# Fitting a minibinder to an AsnC-family regulator

A phenylalanine on a strand, the only one in a site rich in methionines, is the landmark of this target, an AsnC-family transcriptional regulator from Bacteroidota. A 74-residue minibinder faces the site with two helices. All structures and outcomes here come from computation, not from measurement.

Target: MVNFPTTNNKAVQVIKPLDDIDRRILSLLQKDAEMTDKEIGDKLSRSITAIRSRIKRLKEEGYIHRYTVLLDPAKIGRGLLAYTQITLSKHSQKGLTDFQQQVVLLPEVTECYHMNGTYDFLLRIAIRDMEEYNKVLMAKLSRLKNVRTMHTFFVMSELKYETAFELS

Starting binder: HEFTEEDEEHMAFALRVNQGNIDGMKDYIERVGLDNMTDEERRKALRLYASLVKGYPEDTAEFNRLVAEYRARQ

In silico complex, binder last:
Amino acid sequence: MVNFPTTNNKAVQVIKPLDDIDRRILSLLQKDAEMTDKEIGDKLSRSITAIRSRIKRLKEEGYIHRYTVLLDPAKIGRGLLAYTQITLSKHSQKGLTDFQQQVVLLPEVTECYHMNGTYDFLLRIAIRDMEEYNKVLMAKLSRLKNVRTMHTFFVMSELKYETAFELS
Amino acid sequence: HEFTEEDEEHMAFALRVNQGNIDGMKDYIERVGLDNMTDEERRKALRLYASLVKGYPEDTAEFNRLVAEYRARQ
Repeated sequence: MVNFPTTNNKAVQVIKPLDDIDRRILSLLQKDAEMTDKEIGDKLSRSITAIRSRIKRLKEEGYIHRYTVLLDPAKIGRGLLAYTQITLSKHSQKGLTDFQQQVVLLPEVTECYHMNGTYDFLLRIAIRDMEEYNKVLMAKLSRLKNVRTMHTFFVMSELKYETAFELS
Repeated sequence: HEFTEEDEEHMAFALRVNQGNIDGMKDYIERVGLDNMTDEERRKALRLYASLVKGYPEDTAEFNRLVAEYRARQ
């Protein structure tokens, strides 16, 4: 199930379920967002106008969250990936908020999840190498408030990384 | 800005975190075994381990022994 941002929407209308053509459009765009309305229309035997109208609606209804690009981390000097488990000292609402507000500001942290298990947060960290990791640990991570423990696991290999959802 | 007691606490915490990272790498290598890793995974594990143990003389010695034992088996 995809995460739909509804907080800023005026959701006064019934949102139509995805039909087969919508799903095929989304499947194509997830693989190549540079496909033109014409190219999609040719593949789906639909007019450019019909495709354009559907894509506009898919954006307006929030099925299409945003367009972005994925970079090769190694080529931009961030090829060392790590996941850090954090436990907090205090679990009050304020303690959680204080930690969350700090961690989201760290550009080296690309993902941060609140977990329901034996640790409280899972961070994904992308840095160049261990030298940079040590600098980030000393200057930034060690200064996060309300942290009781921190355990970092370095990614040995990335066996699968897929952003596209299978739509049937 | 001069070093404070707070700065010393953060440094101590970071050193403790890194000791845990060293221990985690040791446990990983012990569980998996260097012979069972792919060449790429082995090289990365050893490179990271070497970096982790910098400034930890006992752990550096253990790392060097591990590498020497692996090479002797090749």

Each step mutates the parent, meaning the best design so far, and is compared with it. Residues numbered up to 74 are the binder's, and higher numbers are the target's.

## 1. Ser51Val

Ser51Val leaves predicted binding essentially unchanged. On helix 2, serine already rests against target Met130, and valine extends the contact to Glu131 without evident benefit. The parent stays.

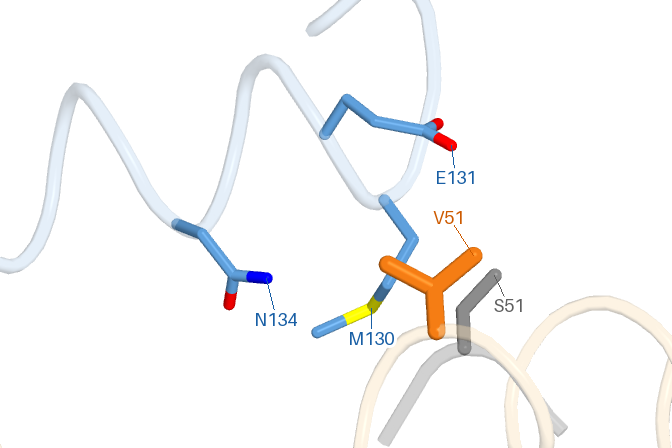
Ser51Val, with the old side chain gray, the new one orange, and target Met130, Glu131 and Asn134 blue. In every panel, a dashed line is a polar contact in that particular model; the description keeps to bonds found in a majority of the models.

## 2. Phe13Trp/Asn18His/Asn21Thr/Tyr28Arg

Phe13Trp/Asn18His/Asn21Thr/Tyr28Arg brings a large predicted loss and is discarded. In the parent's helix 1, Phe13 lies against target Ser142, Val147 and Met150, Asn18 grazes Asn134, Asn21 hydrogen-bonds to Tyr133 and the Thr152 backbone, and Tyr28 meets Met156. The variant cannot be placed reliably, so the cause is unresolved.

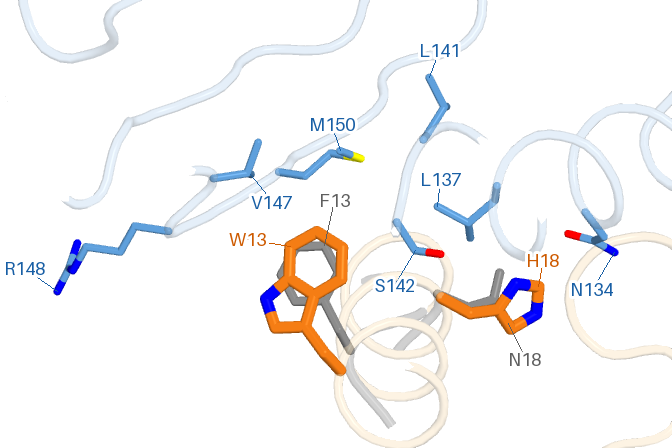
Phe13Trp and Asn18His near target Asn134, Ser142, Val147 and Met150.

## 3. Glu2Pro/His10Asp/Leu48Ile/Ser51Tyr

With Glu2Pro/His10Asp/Leu48Ile/Ser51Tyr, predicted binding is about the same, and the parent stays. Asp10 trades histidine's hydrogen bond to the target Ser142 backbone for a salt bridge with Arg143. Ile48 loses Leu80, Tyr51 adds Glu131, and loop position 2 remains without stable contact. Gains and losses may cancel.

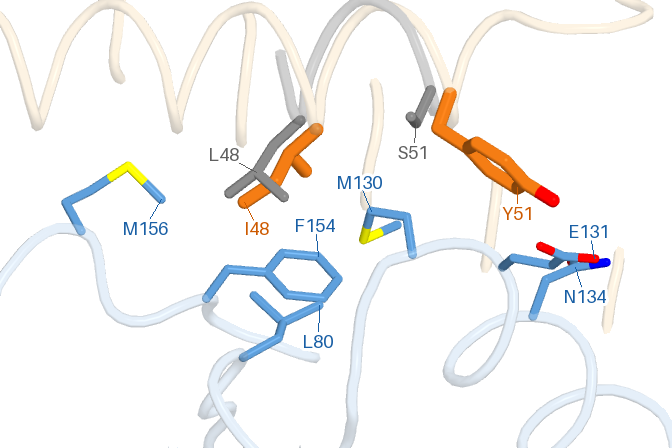
Leu48Ile and Ser51Tyr beside target Leu80, Met130, Glu131 and Phe154.

## 4. Asn18Met

Asn18Met improves predicted binding and is carried forward. Where asparagine only brushes target Asn134, methionine settles against both Asn134 and Leu137. Binder Asn21 gives up its hydrogen bonds and meets Phe154 instead, while Ala14 loses Leu137. A longer, nonpolar side chain against the target helix apparently outweighs those losses.

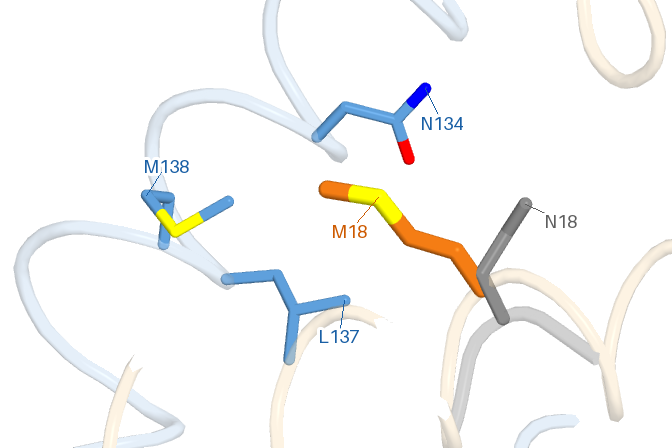
Asn18Met with target Asn134, Leu137 and Met138.

## 5. Gly20Glu

Gly20Glu is computed to be about neutral and is not kept. Glycine makes no lasting contact, whereas glutamate hydrogen-bonds to target His151. Such a bond may earn little because both partners could otherwise bond with water.

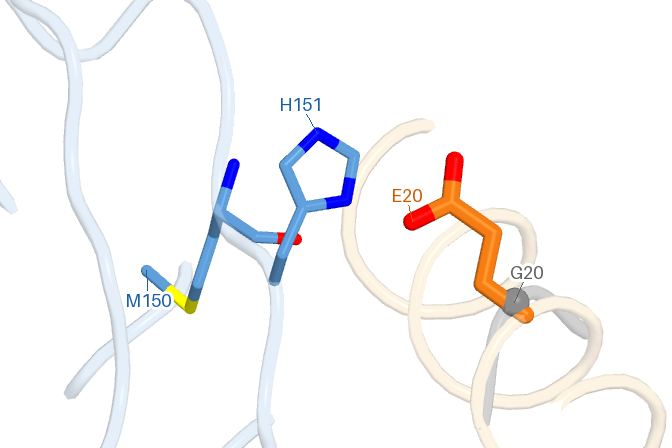
Gly20Glu near target Met150 and His151.

## 6. Leu52Lys

Leu52Lys sharply reduces predicted binding, so leucine stays. Leucine rests on target Met130, and the lysine variant yields no trustworthy arrangement of the complex. A likely reason is the cost of bringing a charge against this nonpolar patch.

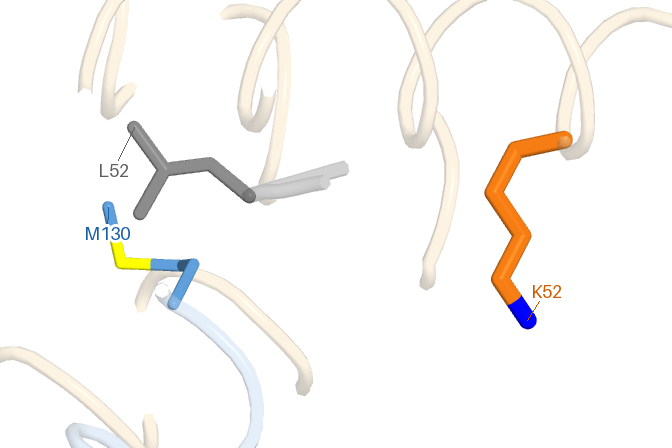
Leu52Lys, laid onto the parent's pose, beside target Met130.

## 7. Met11Tyr/Asn21Thr/Glu41Leu/Leu52Ile

Met11Tyr/Asn21Thr/Glu41Leu/Leu52Ile roughly matches the parent in silico and is set aside. Tyr11 and Thr21 keep their predecessors' partners, target Met138 and Phe154. Leu41 meets Met156 more fully, and Ile52 adds Phe154 to Met130. Other contacts come and go, with binder Leu48 losing Leu80, for example.

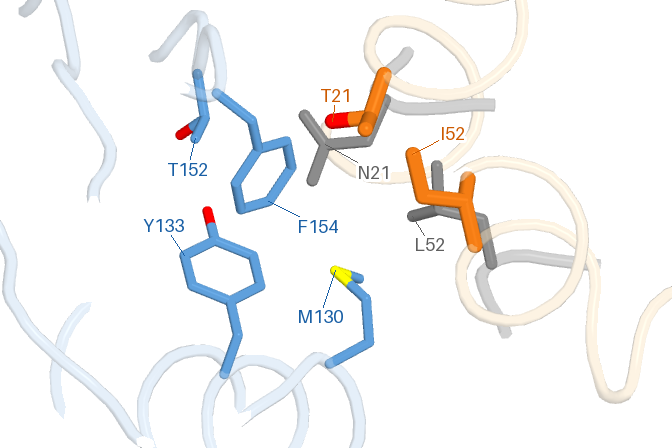
Asn21Thr and Leu52Ile with target Met130, Tyr133, Thr152 and Phe154.

## 8. Tyr28Ile/Leu48Ile

Tyr28Ile/Leu48Ile is computed to be unfavorable and is dropped. Both original side chains touch target Met156. Ile28 no longer holds any contact, and Ile48 exchanges Met156 for Phe154. Uncovering Met156 is a plausible cause, though neither mutation is isolated.

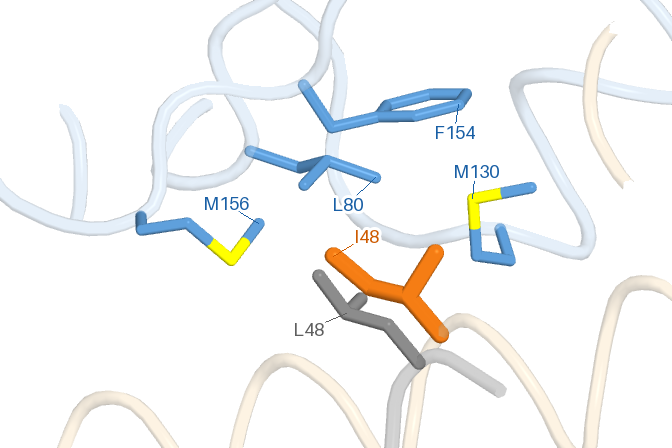
Leu48Ile among target Leu80, Met130, Phe154 and Met156.

## 9. Ala14Glu/Val17Ala/Tyr28Ala/Lys44Leu

Ala14Glu/Val17Ala/Tyr28Ala/Lys44Leu greatly underperforms in silico, leaving the parent in place. There, Ala14 touches target Met138, Val17 covers Leu137 and Met150, and Tyr28 and Lys44 meet Met156, with Lys44 also bonding to the Val155 backbone. Stripping away packing while adding a charge near Met138 could explain the loss, but the variant has no dependable structure to inspect.

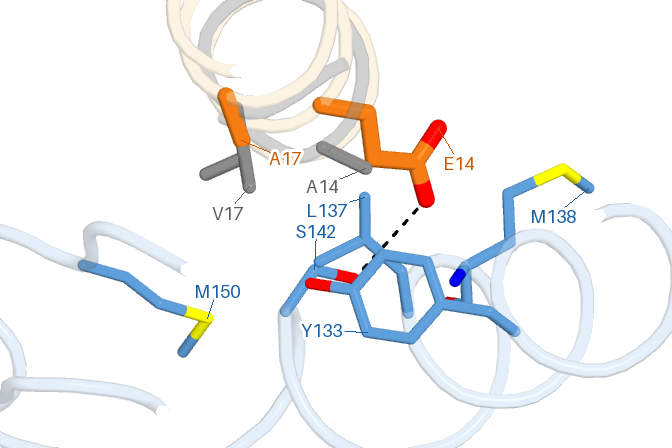
Ala14Glu and Val17Ala near target Leu137, Met138 and Met150.

## 10. Leu48Tyr

Leu48Tyr gives a predicted gain and joins the parent. Tyrosine retains leucine's contacts with target Leu80, Met130 and Met156 and adds Phe154, while binder Lys44 gains a hydrogen bond to the Met156 backbone. The broad ring seems to span this hydrophobic surface better than leucine or isoleucine.

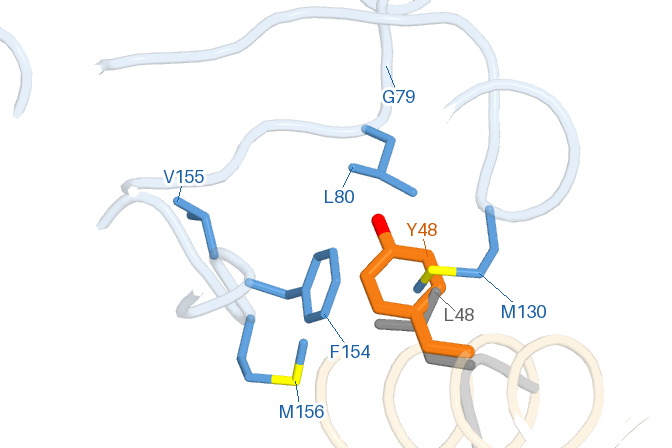
Leu48Tyr among target Leu80, Met130, Phe154 and Met156.

## 11. Met11Tyr/Ala14Gly/Ser51Val/Asp59Tyr

Met11Tyr/Ala14Gly/Ser51Val/Asp59Tyr outperforms the parent in silico, and all four mutations are kept. Tyr11 lies against target Met138, which methionine only skims in this parent. Gly14 makes lighter contact there than alanine, and binder Leu15 now reaches Met138, perhaps using the freed space. Val51 adds Glu131, while position 59 has no stable partner before or after. No single mutation can be credited.

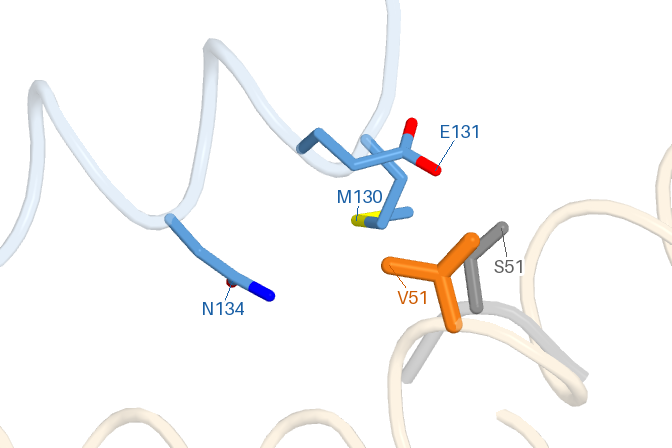
Ser51Val beside target Met130, Glu131 and Asn134.

## 12. Asp7Glu/Leu15Gln/Glu40Ala/Val51Leu

Asp7Glu/Leu15Gln/Glu40Ala/Val51Leu produces a large predicted loss and is not kept. Glu7 preserves the charge but loses the salt bridge to target Arg143, a reminder that side-chain length matters too. Gln15 nearly leaves Met138, Ala40 drops faint contacts with Met156 and Ser157, and Leu51 loses Glu131. Any of these could contribute.

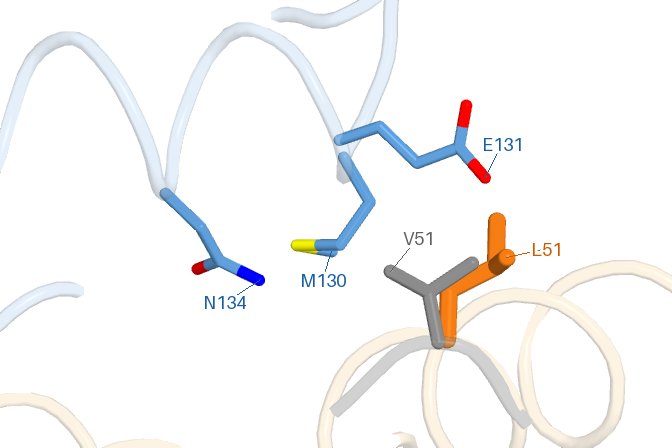
Val51Leu beside target Met130, Glu131 and Asn134.

## 13. Leu15Gln/Leu52Phe

Under Leu15Gln/Leu52Phe, predicted binding is greatly reduced, and the parent stays. Polar Gln15 again retains little of leucine's contact with target Met138, while Phe52 adds Phe154 to Met130. Leu15Gln is suspect because it recurs from step 12, but a rigid ring at 52 might also fit poorly.

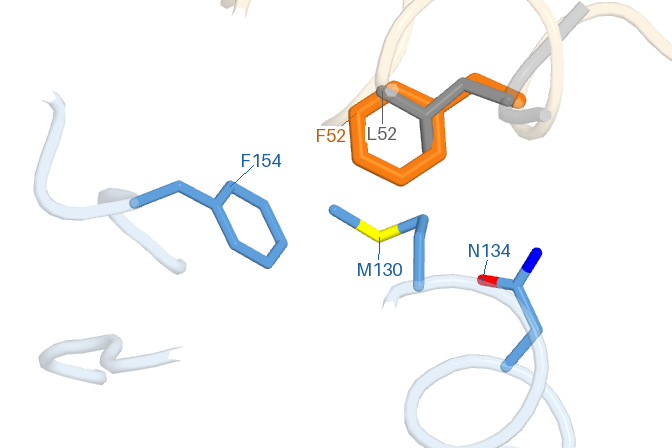
Leu52Phe with target Met130, Asn134 and Phe154.

## 14. Gly20Glu/Leu52Met

Gly20Glu/Leu52Met is computed to be favorable and becomes the parent. Glu20 again adds a hydrogen bond to target His151, and flexible Met52 reaches Phe154 as well as Met130. Binder Tyr59 now meets Asn134 and Met138. The neutral result of step 5 points toward Met52, but that step used an earlier parent, so the credit belongs to the pair.

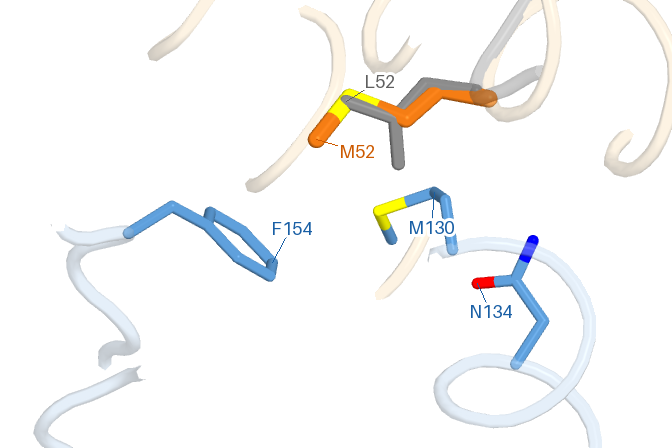
Leu52Met with target Met130, Asn134 and Phe154.

## 15. Asn21Met

Asn21Met underperforms in silico, so asparagine remains. Methionine keeps the contact with target Phe154 and adds Tyr133 and Thr152. These contacts do not explain the loss.

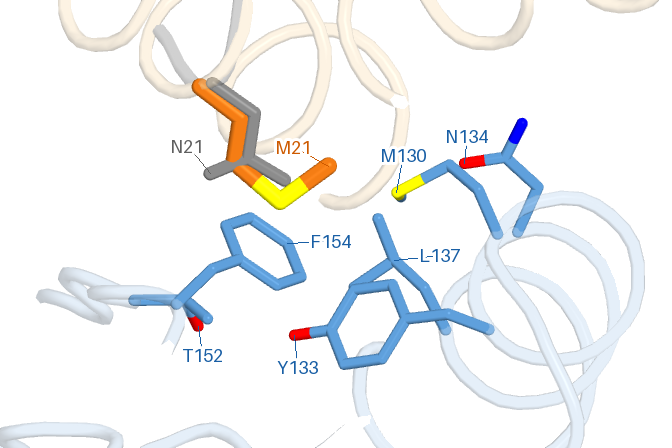
Asn21Met near target Tyr133, Thr152 and Phe154.

## 16. Gly14Phe/Val51Lys

Gly14Phe/Val51Lys is computed to be strongly unfavorable and is discarded. Phe14 presses on target Leu137 and Met138, which glycine only grazes, and Lys51 loses Glu131 despite their opposite charges. Binder Leu15 and Met18 lose Met138, and Asp7 loses its salt bridge. The ring may wedge helix 1 away, although lysine beside Met130 could also be costly.

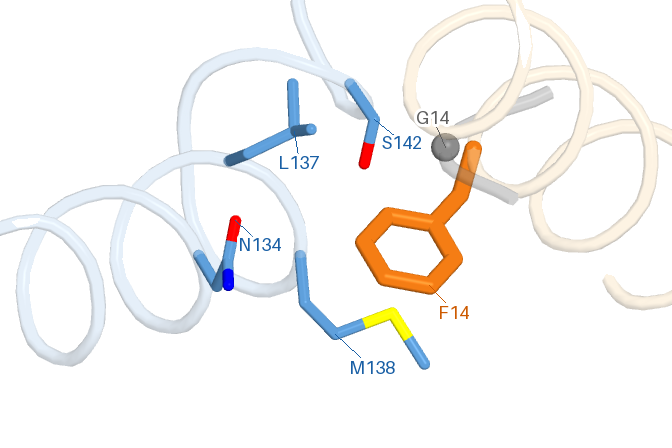
Gly14Phe near target Asn134, Leu137, Met138 and Ser142.

## The resulting design

The best design comes from step 14 and carries Met11Tyr/Ala14Gly/Asn18Met/Gly20Glu/Leu48Tyr/Ser51Val/Leu52Met/Asp59Tyr. Its predicted binding is greatly improved over the start, and its interface is modelled with confidence.

Final binder: HEFTEEDEEHYAFGLRVMQENIDGMKDYIERVGLDNMTDEERRKALRYYAVMVKGYPEYTAEFNRLVAEYRARQ

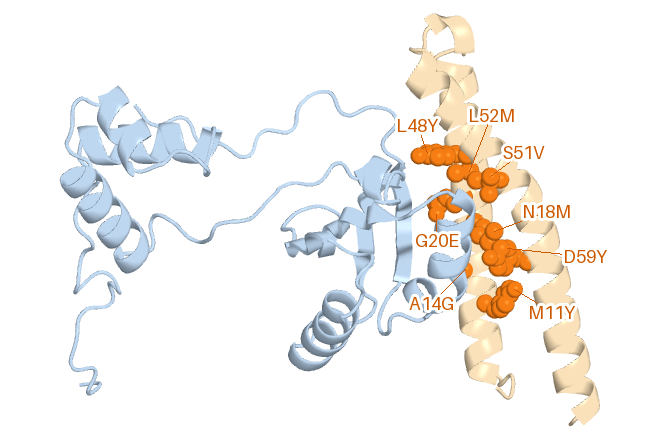
The final complex, with the target pale blue, the binder pale orange, and side chains that differ from the start as orange spheres.

## What this target wants

The predictions favor nonpolar coverage of two neighboring patches. Around target Leu80, Met130, Phe154 and Met156, they favor tyrosine at binder position 48 and a nonaromatic hydrophobic residue such as methionine at 52, with Val51 alongside and Tyr28 covering Met156. Along target Asn134, Leu137 and Met138, they favor methionine at 18, accompanied by Tyr11, Leu15 and a very small residue at 14, while Phe13 and Val17 extend the packing to Met150. Only the gains from Met18 and Tyr48 are isolated by single mutations.

Polar contacts complete the modelled interface: binder Asp7 with target Arg143, His10 with Ser142, Glu20 with His151, and Glu41 with Ser157.

The predictions directly disfavor lysine at 52 and methionine at 21. Combined mutations also suggest avoiding bulk or charge at 14, a polar residue at 15, and the loss of Tyr28 or the Asp7 salt bridge. An added contact is not enough by itself to produce a predicted gain.